# A nanobody on a helix-turn-helix protein

The surface we are looking at belongs to a helix-turn-helix protein from Burkholderiales. Our binder, a nanobody, covers a largely helical patch and a neighbouring loop, where charged side chains mingle with aromatic and aliphatic ones. Every structure and outcome here comes from computation, and none from an assay.

Here is the target: MLLNFTITPTRLIDLAKYKSGMELQEMAQELGYDKTRITKLKNGKCALTPTEVKYYADKAGLPFEQTICELELWKNPAAAKVWGVELSAANP

And here is the starting nanobody: QVQLQESGGGLVQPGGSLRLSCAASGSPISKYNSGWYRQPPGKQREWVATIFLDGATVYADSVKGRFAISRDNAKNTVYLQMNDLKPEDTAVYYCNANDDDYNSWGQGTQVTVSS

Folding the sequences together gives this model.
Amino acid sequence: MLLNFTITPTRLIDLAKYKSGMELQEMAQELGYDKTRITKLKNGKCALTPTEVKYYADKAGLPFEQTICELELWKNPAAAKVWGVELSAANP
Amino acid sequence: QVQLQESGGGLVQPGGSLRLSCAASGSPISKYNSGWYRQPPGKQREWVATIFLDGATVYADSVKGRFAISRDNAKNTVYLQMNDLKPEDTAVYYCNANDDDYNSWGQGTQVTVSS
């Protein structure tokens, strides 16, 4: 794992906020959407796009490739079992 | 609304230790992510550490291995244990509690690391 804990959309977005000093609304505006999408992302109602993962990972000082792989493990635990933990080496 | 008051700052020699406290009132601190920030003299405020609702902790690279954030929900207090202090750690330290809609700051406590 990249951190001492599992990366989730909530933790990624919050860490991006803390490390960059930006508020959630400001980050949403840079991405071209409003704060409502951030709420949906945190609640699992929609998925982060690869562009959004890149944006938040950069703000959080995390490597994009490992971040997107760890988010896949969070999103699809059953898929990780099918892949035999290939998500640690999986393609995006 | 949660209100925050920091304490425990002071003057310390390099290599020394301090423990900062952030007493919360008006709301349970357990409802928020909590953190510490610092503002060095003449510089912008920077993030130091966060403890998430579920207890996970994360640190800025400059303090990893030296600082430890913790929370005591029964005392409604967040702590920052600072060890192996360096002159670069000199700053006003601020406690923060936040959620998606709310962001609360303490007034700050001065930490000075000097001979």
């Amino acid at each position: 794992m990249l951190l001492n804990f599992t990366i989730t959309p909530t933790r990624l977005i919050d860490l991006a906020k803390y490390k960059s000093g930006m508020e959630l609304q400001e980050m949403a505006q840079e991405l071209g959407y409003d704060k409502t999408r951030i709420t949906k992302l945190k609640n699992g109602k929609c998925a982060l796009t690869p562009t959004e993962v890149k944006y938040y990972a950069d703000k959080a000082g995390l490597p994009f490739e490992q971040t997107i792989c760890e988010l896949e493990l969070w999103k699809n635990p059953a898929a990780a079992k099918v892949w035999g933990v290939e998500l640690s080496a999986a393609n995006p | 609304q949660v209100q925050l008051q920091e304490s425990g700052g002071g003057l310390v020699q390099p290599g020394g230790s301090l423990r900062l406290s952030c007493a919360a009132s008006g709301s349970p601190i357990s409802k928020y992510n909590s953190g510490w920030y610092r503002q060095p003299p003449g510089k912008q405020r920077e993030w130091v550490a966060t403890i998430f609702l579920d207890g996970a902790t994360v640190y800025a690279d400059s303090v990893k291995g030296r600082f430890a954030i913790s929370r005591d929900n029964a005392k409604n207090t967040v702590y920052l244990q600072m060890n192996d202090l360096k002159p670069e750690d000199t700053a006003v330290y601020y406690c923060n509690a936040n959620d998606d809609d709310y962001n609360s700051w303490g007034q700050g406590t001065q930490v000075t690391v000097s001979s």

Numbering runs sequentially along each chain, without an antibody scheme. A script picks the mutations, always in the binder, and we compare each trial with the parent sequence, the best design up to that point.

## Trial 1

We begin with Asn33→Gln and Ala56→Val. Asn33, in CDR1, hydrogen-bonds to the target's Asp14 and Tyr18, while Ala56, in CDR2, rests on its Phe5. The pair leaves the nanobody a weaker binder in the prediction.

Gln33 keeps both bonds and Val56 additionally reaches target Asn91, but the binder's Phe52 slips off Phe5 and its Asn98 stops packing on Tyr18. The larger side chains may displace their neighbours.

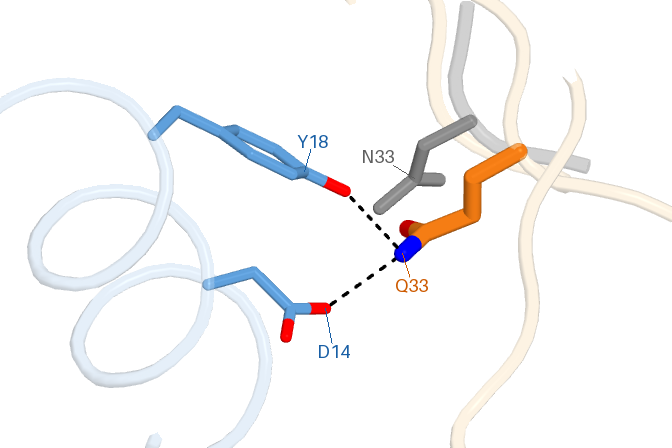
Asn33→Gln beside target Asp14 and Tyr18, with the old side chain gray, the new one orange and target residues blue. The close-ups each come from a single predicted structure, whose polar contacts are dashed; a bond that most other predictions lack is treated as absent in the text.

## Trial 2

Next come Asn33→Phe, Val58→Ile and Asp101→Ser. Asn33 bonds to target Asp14 and Tyr18, Val58 in CDR2 lies against Phe5 and Leu15, and Asp101 in CDR3 forms a salt bridge with Lys35. The predicted consequence is greatly weakened binding.

No reliable complex emerges. A phenyl ring cannot replace asparagine's hydrogen bonds, which is one plausible cause among three.

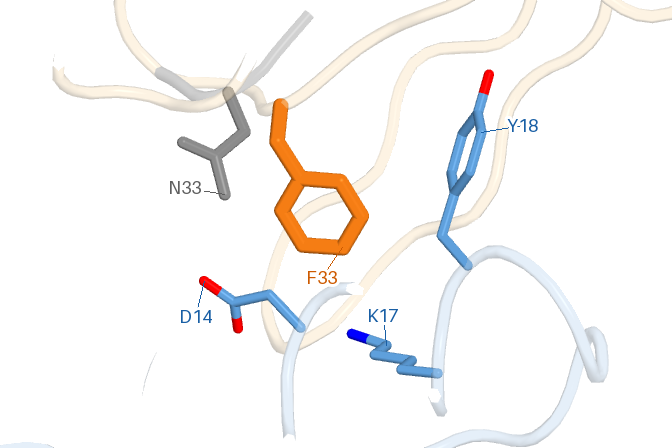
Asn33→Phe with target Asp14, Lys17 and Tyr18.

## Trial 3

Now take Phe52→Leu, Ala56→Ile and Asp101→Gly. Phe52, in CDR2, touches the target's Phe5, Arg11 and Tyr18; Ala56 meets Phe5, and Asp101 pairs with Lys35. These changes seem to hurt predicted binding badly.

Leu52 retains only Arg11, Ile56 touches Phe5 and Arg11, and Gly101 has no lasting partner. The binder's Asn98 also lets go of Tyr18, so a loosened hold on that ring may contribute.

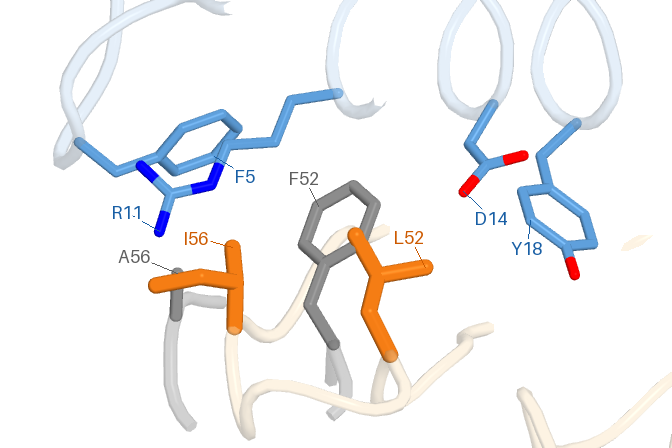
Phe52→Leu and Ala56→Ile with target Phe5, Arg11, Asp14 and Tyr18.

## Trial 4

Here Asn33→Gln comes with Leu53→Thr. Asn33 bonds to target Asp14 and Tyr18, whereas Leu53, in CDR2, has no persistent contact. The bottom line is poorer predicted binding.

Thr53 stays clear of the target, and Gln33 keeps both bonds while pressing on Asp14. As in trial 1, the binder's Asn98 loses its packing on Tyr18, suggesting that glutamine's extra length disturbs this area.

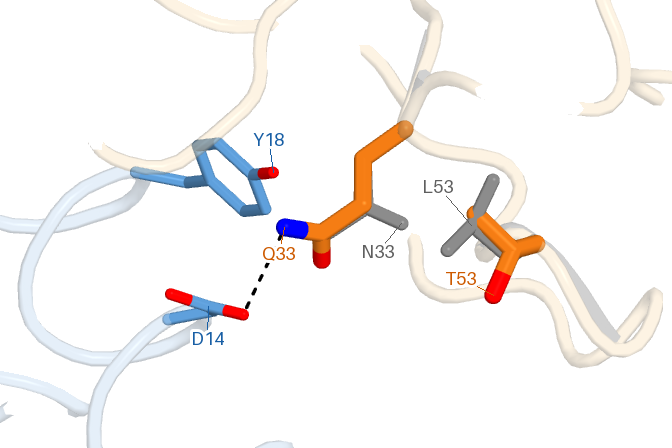
Asn33→Gln, from the pair with Leu53→Thr, beside target Asp14 and Tyr18.

## Trial 5

We stay in CDR2 for Asp54→Ser and Ala56→Leu. Asp54 makes a salt bridge with the target's Arg11, and Ala56 sits on Phe5. The computation places this variant far below the parent sequence.

Its placement on the target is uncertain. Serine gives up the charge that complements Arg11, and leucine may be too bulky; either could matter.

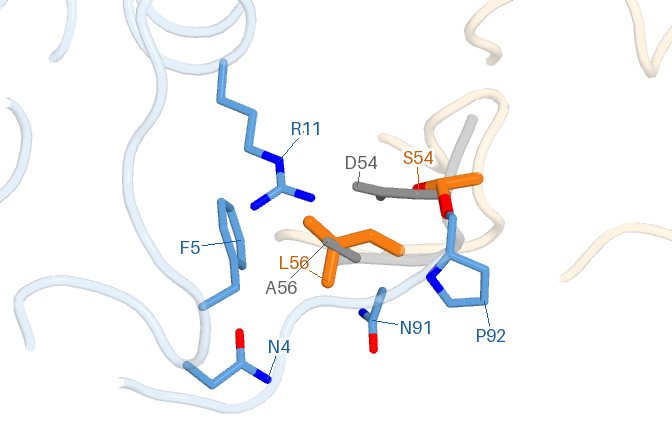
Ala56→Leu and Asp54→Ser with target Asn4, Phe5, Arg11, Asn91 and Pro92.

## Trial 6

Consider Asp54→Glu, Thr57→Val and Asn103→Tyr. Asp54 pairs with target Arg11, Thr57 in CDR2 grazes Asn4 and Phe5, and Asn103 in CDR3 hydrogen-bonds to Glu23. Together they leave us with a binder predicted to be weaker.

Glu54 preserves the salt bridge and Val57 gains packing and a backbone bond with Asn91, while Tyr103 only brushes Glu23. But the binder's Phe52 and Ala56 both leave Phe5, and Phe52 leaves Tyr18, perhaps because CDR2 shifts.

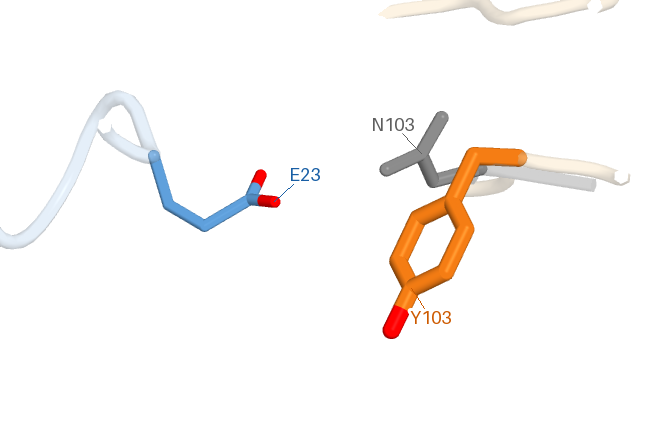
Asn103→Tyr with target Glu23.

## Trial 7

This trial combines Asn33→Ser, Ala56→Gly and Asn98→Lys. Asn33 bonds to target Asp14 and Tyr18, Ala56 touches Phe5, and Asn98, in CDR3, both bonds to Tyr18 and lies against it. The consequence, as modelled, is severely weakened binding.

We get no trustworthy arrangement to inspect. Serine may be too short, glycine removes a packing group, and lysine could be repelled by the target's Lys17.

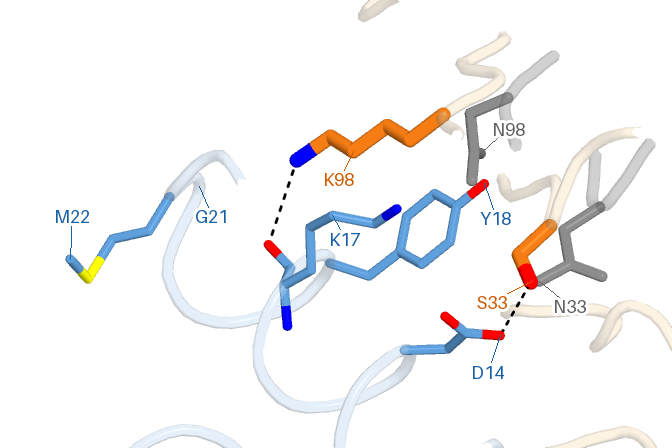
Asn98→Lys and Asn33→Ser with target Asp14, Lys17 and Tyr18.

## Trial 8

Next are Thr50→Val and Asn103→Thr. Thr50, in CDR2, leans on the target's Tyr18, and Asn103 bonds to Glu23. In the prediction, the change seems to hurt a great deal.

Val50 still meets Tyr18, and Thr103 bonds to both Lys17 and Glu23. Tyr18 trades its bond to the binder's Asn33 side chain for backbone bonds at positions 33 to 35, and loses binder Phe52. The ring may sit differently, though the contacts hardly explain so large a drop.

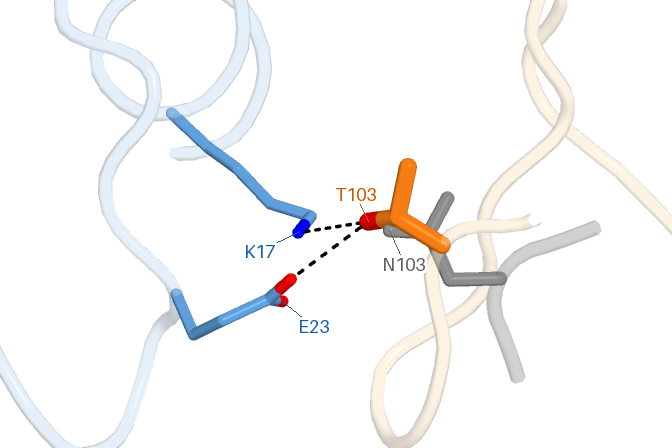
Asn103→Thr with target Lys17 and Glu23.

## Trial 9

Now we have Asn98→Asp and Asn103→Tyr, both in CDR3. Asn98 bonds to and packs against target Tyr18, while Asn103 bonds to Glu23. The bottom line is that predicted binding is essentially unaffected, so the parent sequence stays.

Asp98 keeps its hold on Tyr18 and adds a salt bridge to Lys17, though it sits near the like-charged Asp14. Tyr103 exchanges Glu23 for packing on Tyr18, which the binder's Phe52 no longer touches. Gains and losses may cancel.

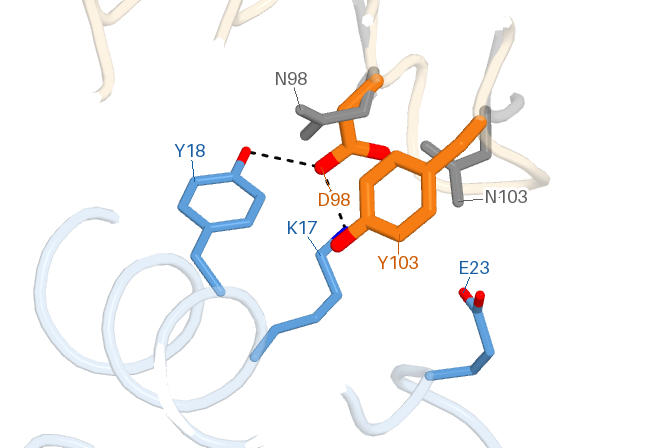
Asn98→Asp and Asn103→Tyr with target Lys17, Tyr18 and Glu23.

## Trial 10

Take Asn33→Leu with Leu53→Pro. Asn33 supplies hydrogen bonds to target Asp14 and Tyr18, and Leu53 has no regular partner. The prediction puts the pair well beneath the parent sequence, by a large margin.

The complex cannot be modelled with confidence. Leucine is close to asparagine in shape but cannot make those bonds, and proline might also distort CDR2.

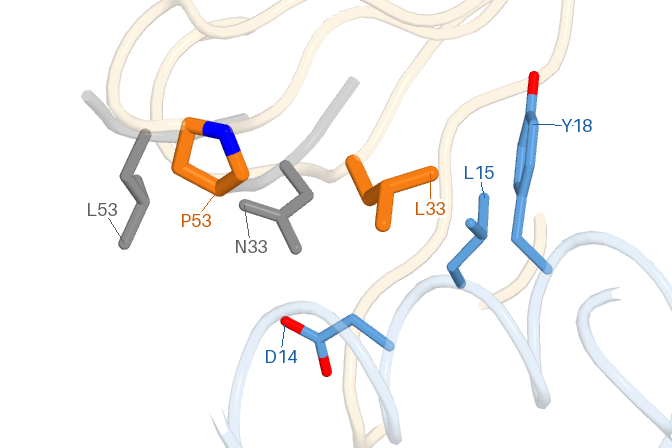
Asn33→Leu and Leu53→Pro with target Asp14, Leu15 and Tyr18.

## Trial 11

Here we have Ala56→Pro and Asn98→Asp. Ala56 rests on the target's Phe5, and Asn98 holds Tyr18 by a hydrogen bond and packing. These mutations leave the nanobody a stronger predicted binder, and both enter the parent sequence.

Pro56 touches Arg11 as well as Phe5, and its ring may steady the loop. Asp98 again bridges to Lys17 while keeping Tyr18, despite nearby Asp14. Comparison with trial 9 hints that proline helps, but Tyr103 was present there, so the credit remains shared.

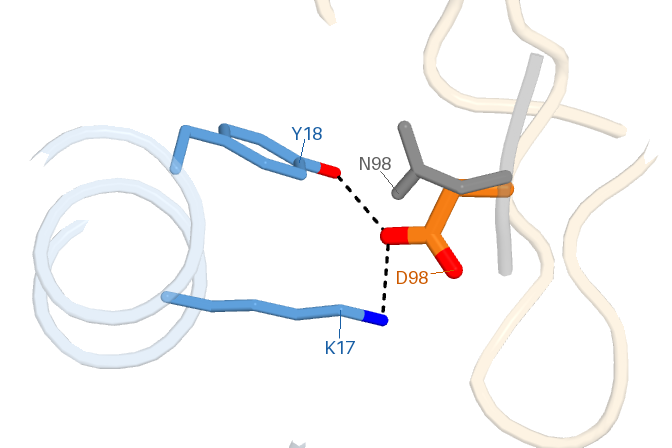
Asn98→Asp with target Lys17 and Tyr18.

## Trial 12

On that background come Phe52→Met, Asp101→Thr and Asn103→Leu. Phe52 now touches target Phe5 and Arg11, Asp101 pairs with Lys35, and Asn103 bonds to Glu23. The computed consequence is strengthened binding, and all three are carried forward.

Met52 lies along Arg11, Asp14 and Leu15, where its flexible chain may follow the helix better than a ring. Thr101 and Leu103 make no lasting contacts, but the binder's Asp100 gains a salt bridge to Lys17. These gains apparently outweigh the lost Lys35 and Glu23 links, though no mutation is isolated.

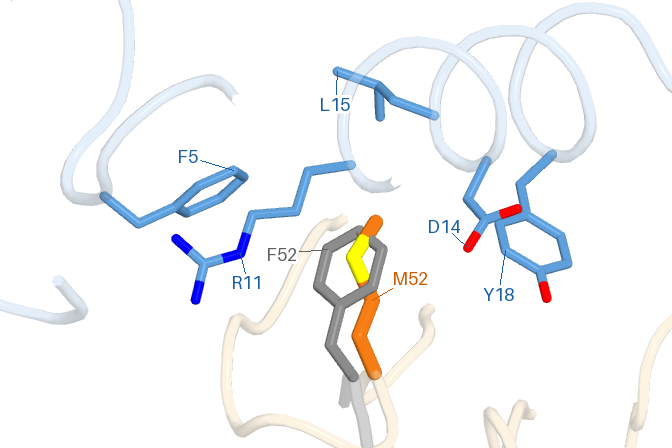
Phe52→Met with target Phe5, Arg11, Asp14, Leu15 and Tyr18.

## Trial 13

Next come Gly55→Glu, Pro56→Ala and Asp100→Ser. Gly55, in CDR2, skims target Asn91, and Pro56 touches Phe5, Arg11 and Asn91. Asp100, in CDR3, bridges to Lys17 and Lys42 and lies against Leu24, close to the like-charged Asp14. The changes seem to do great harm to predicted binding.

Glu55 finds no stable partner, Ala56 keeps only Phe5, and Ser100 manages just a hydrogen bond to Lys42. Thinner packing and lost charge pairing could both contribute.

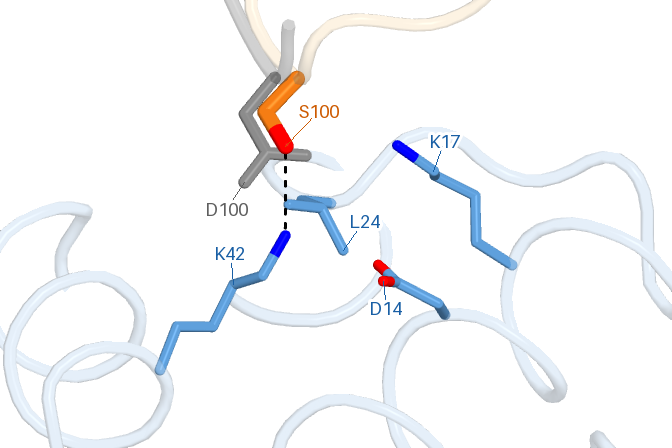
Asp100→Ser with target Asp14, Lys17, Leu24 and Lys42.

## Trial 14

Now consider Asn33→Phe and Asp100→Asn. Asn33 bonds to target Asp14 and Tyr18, and Asp100 pairs with Lys17 and Lys42. The bottom line is far poorer binding in the model.

No dependable complex appears. Asn100 keeps aspartate's shape without its charge, but Phe33 also featured in the steep drop of trial 2, so we cannot divide the blame.

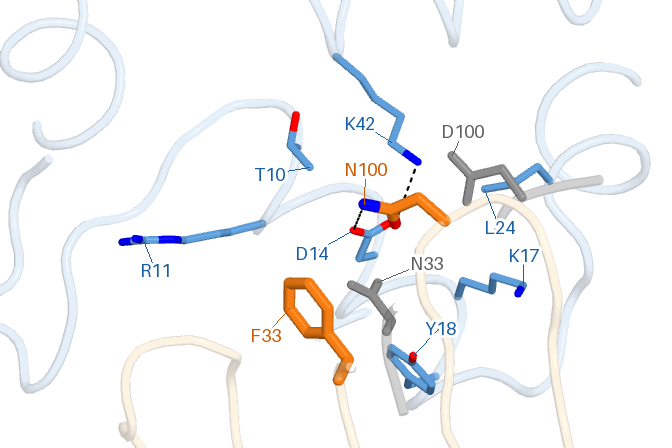
Asp100→Asn and Asn33→Phe with target Asp14, Lys17, Tyr18, Leu24 and Lys42.

## Trial 15

This trial brings Asn33→Asp, Pro56→Thr and Asp100→Pro. Asn33 bonds to target Asp14 and Tyr18, Pro56 meets Phe5, Arg11 and Asn91, and Asp100 engages Lys17 and Lys42. The computation places the trio far below the parent sequence.

The docking is unreliable, so we can only infer. Asp33 would face the negative Asp14, Thr56 lacks proline's constraint, and Pro100 cannot form salt bridges.

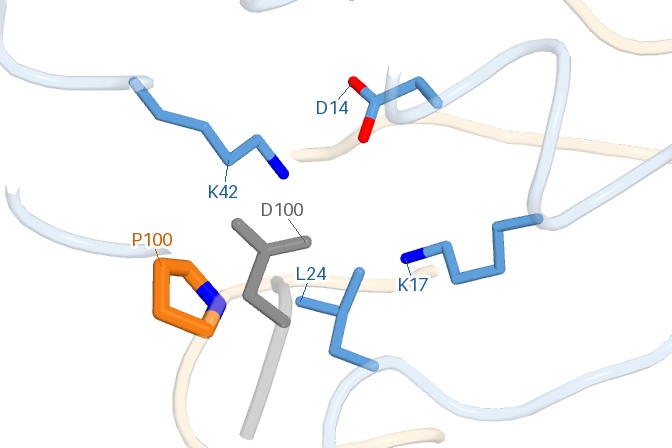
Asp100→Pro, laid onto the parent's pose, with target Asp14, Lys17, Leu24 and Lys42.

## Trial 16

Here are Thr57→Asn and Asp100→Ser. Thr57 lightly touches target Asn4 and Phe5, while Asp100 bridges to Lys17 and Lys42 and rests on Leu24. The pair leaves the binder much weaker, by prediction.

Asn57 has no steady partner, and the binder's Pro56 and Val58 lose Arg11 and Phe5 respectively. Ser100 again keeps only a hydrogen bond to Lys42. The echo of trial 13 suggests that position 100 needs its charge, although CDR2 is disturbed too.

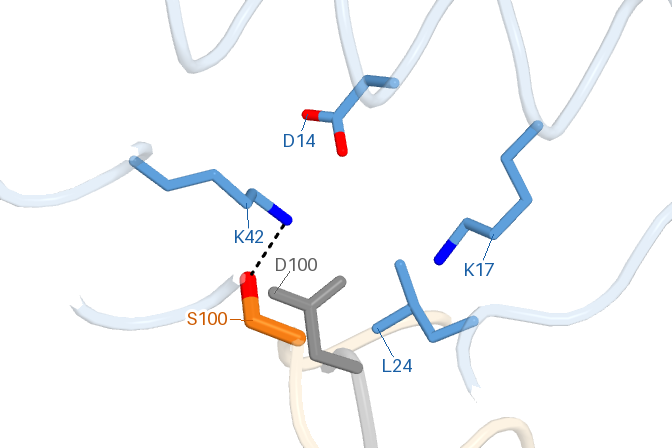
Asp100→Ser with target Asp14, Lys17, Leu24 and Lys42.

## Trial 17

We turn to Asn33→Gln, Pro56→Val and Asp98→Asn. Asn33 bonds to target Asp14 and Tyr18, Pro56 touches Phe5, Arg11 and Asn91, and Asp98 links Lys17 and Tyr18. The expected consequence is drastically weakened binding.

No convincing complex forms in the model. The variant undoes both gains of trial 11 and restores the glutamine seen in earlier setbacks, so the costs may accumulate.

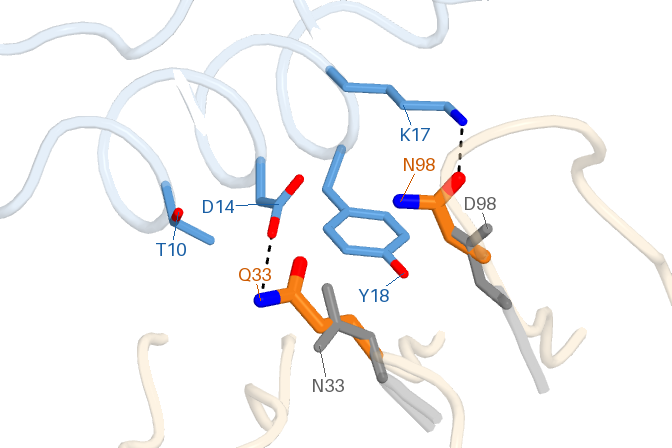
Asn33→Gln and Asp98→Asn with target Thr10, Asp14, Lys17 and Tyr18.

## What this target wants

The best design is that of trial 12, carrying Phe52→Met, Ala56→Pro, Asn98→Asp, Asp101→Thr and Asn103→Leu. It is predicted to bind far better than the start, with a confidently modelled interface.

Here is its sequence: QVQLQESGGGLVQPGGSLRLSCAASGSPISKYNSGWYRQPPGKQREWVATIMLDGPTVYADSVKGRFAISRDNAKNTVYLQMNDLKPEDTAVYYCNADDDTYLSWGQGTQVTVSS

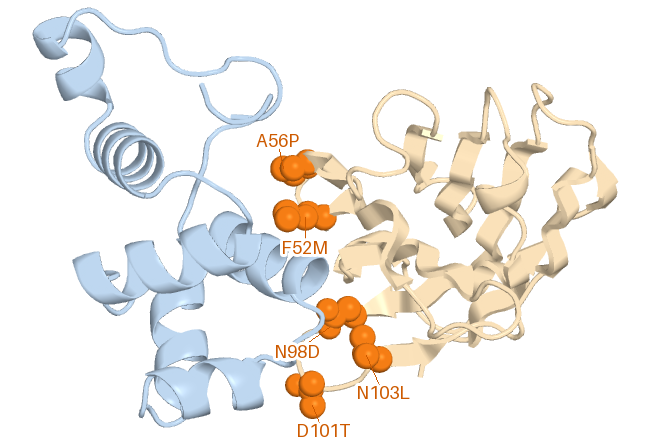
The whole final complex, with the target pale blue, the binder pale orange and side chains that differ from the start as orange spheres.

The predictions favor surrounding the target's Tyr18 with hydrogen bonds from binder Asn33 and Asp98, and packing from Thr50 and framework Trp47. Beside it, they favor nonpolar side chains that follow the surface: the binder's flexible Met52 along Arg11, Asp14 and Leu15, compact Pro56 on Phe5, Arg11 and Asn91, and Val58 on Phe5 and Leu15.

They also favor acids facing the target's basic residues. The binder's Asp54 meets Arg11, framework Asp61 meets Lys19, Asp98 meets Lys17, and Asp100 meets Lys17 and Lys42. Direct contacts from binder positions 101 and 103 appear dispensable in this design.

What they disfavor is replacing Asn33, removing the charge at 100, or loosening CDR2's fit on the target. Every trial changes several residues at once, so these preferences are inferences from combinations.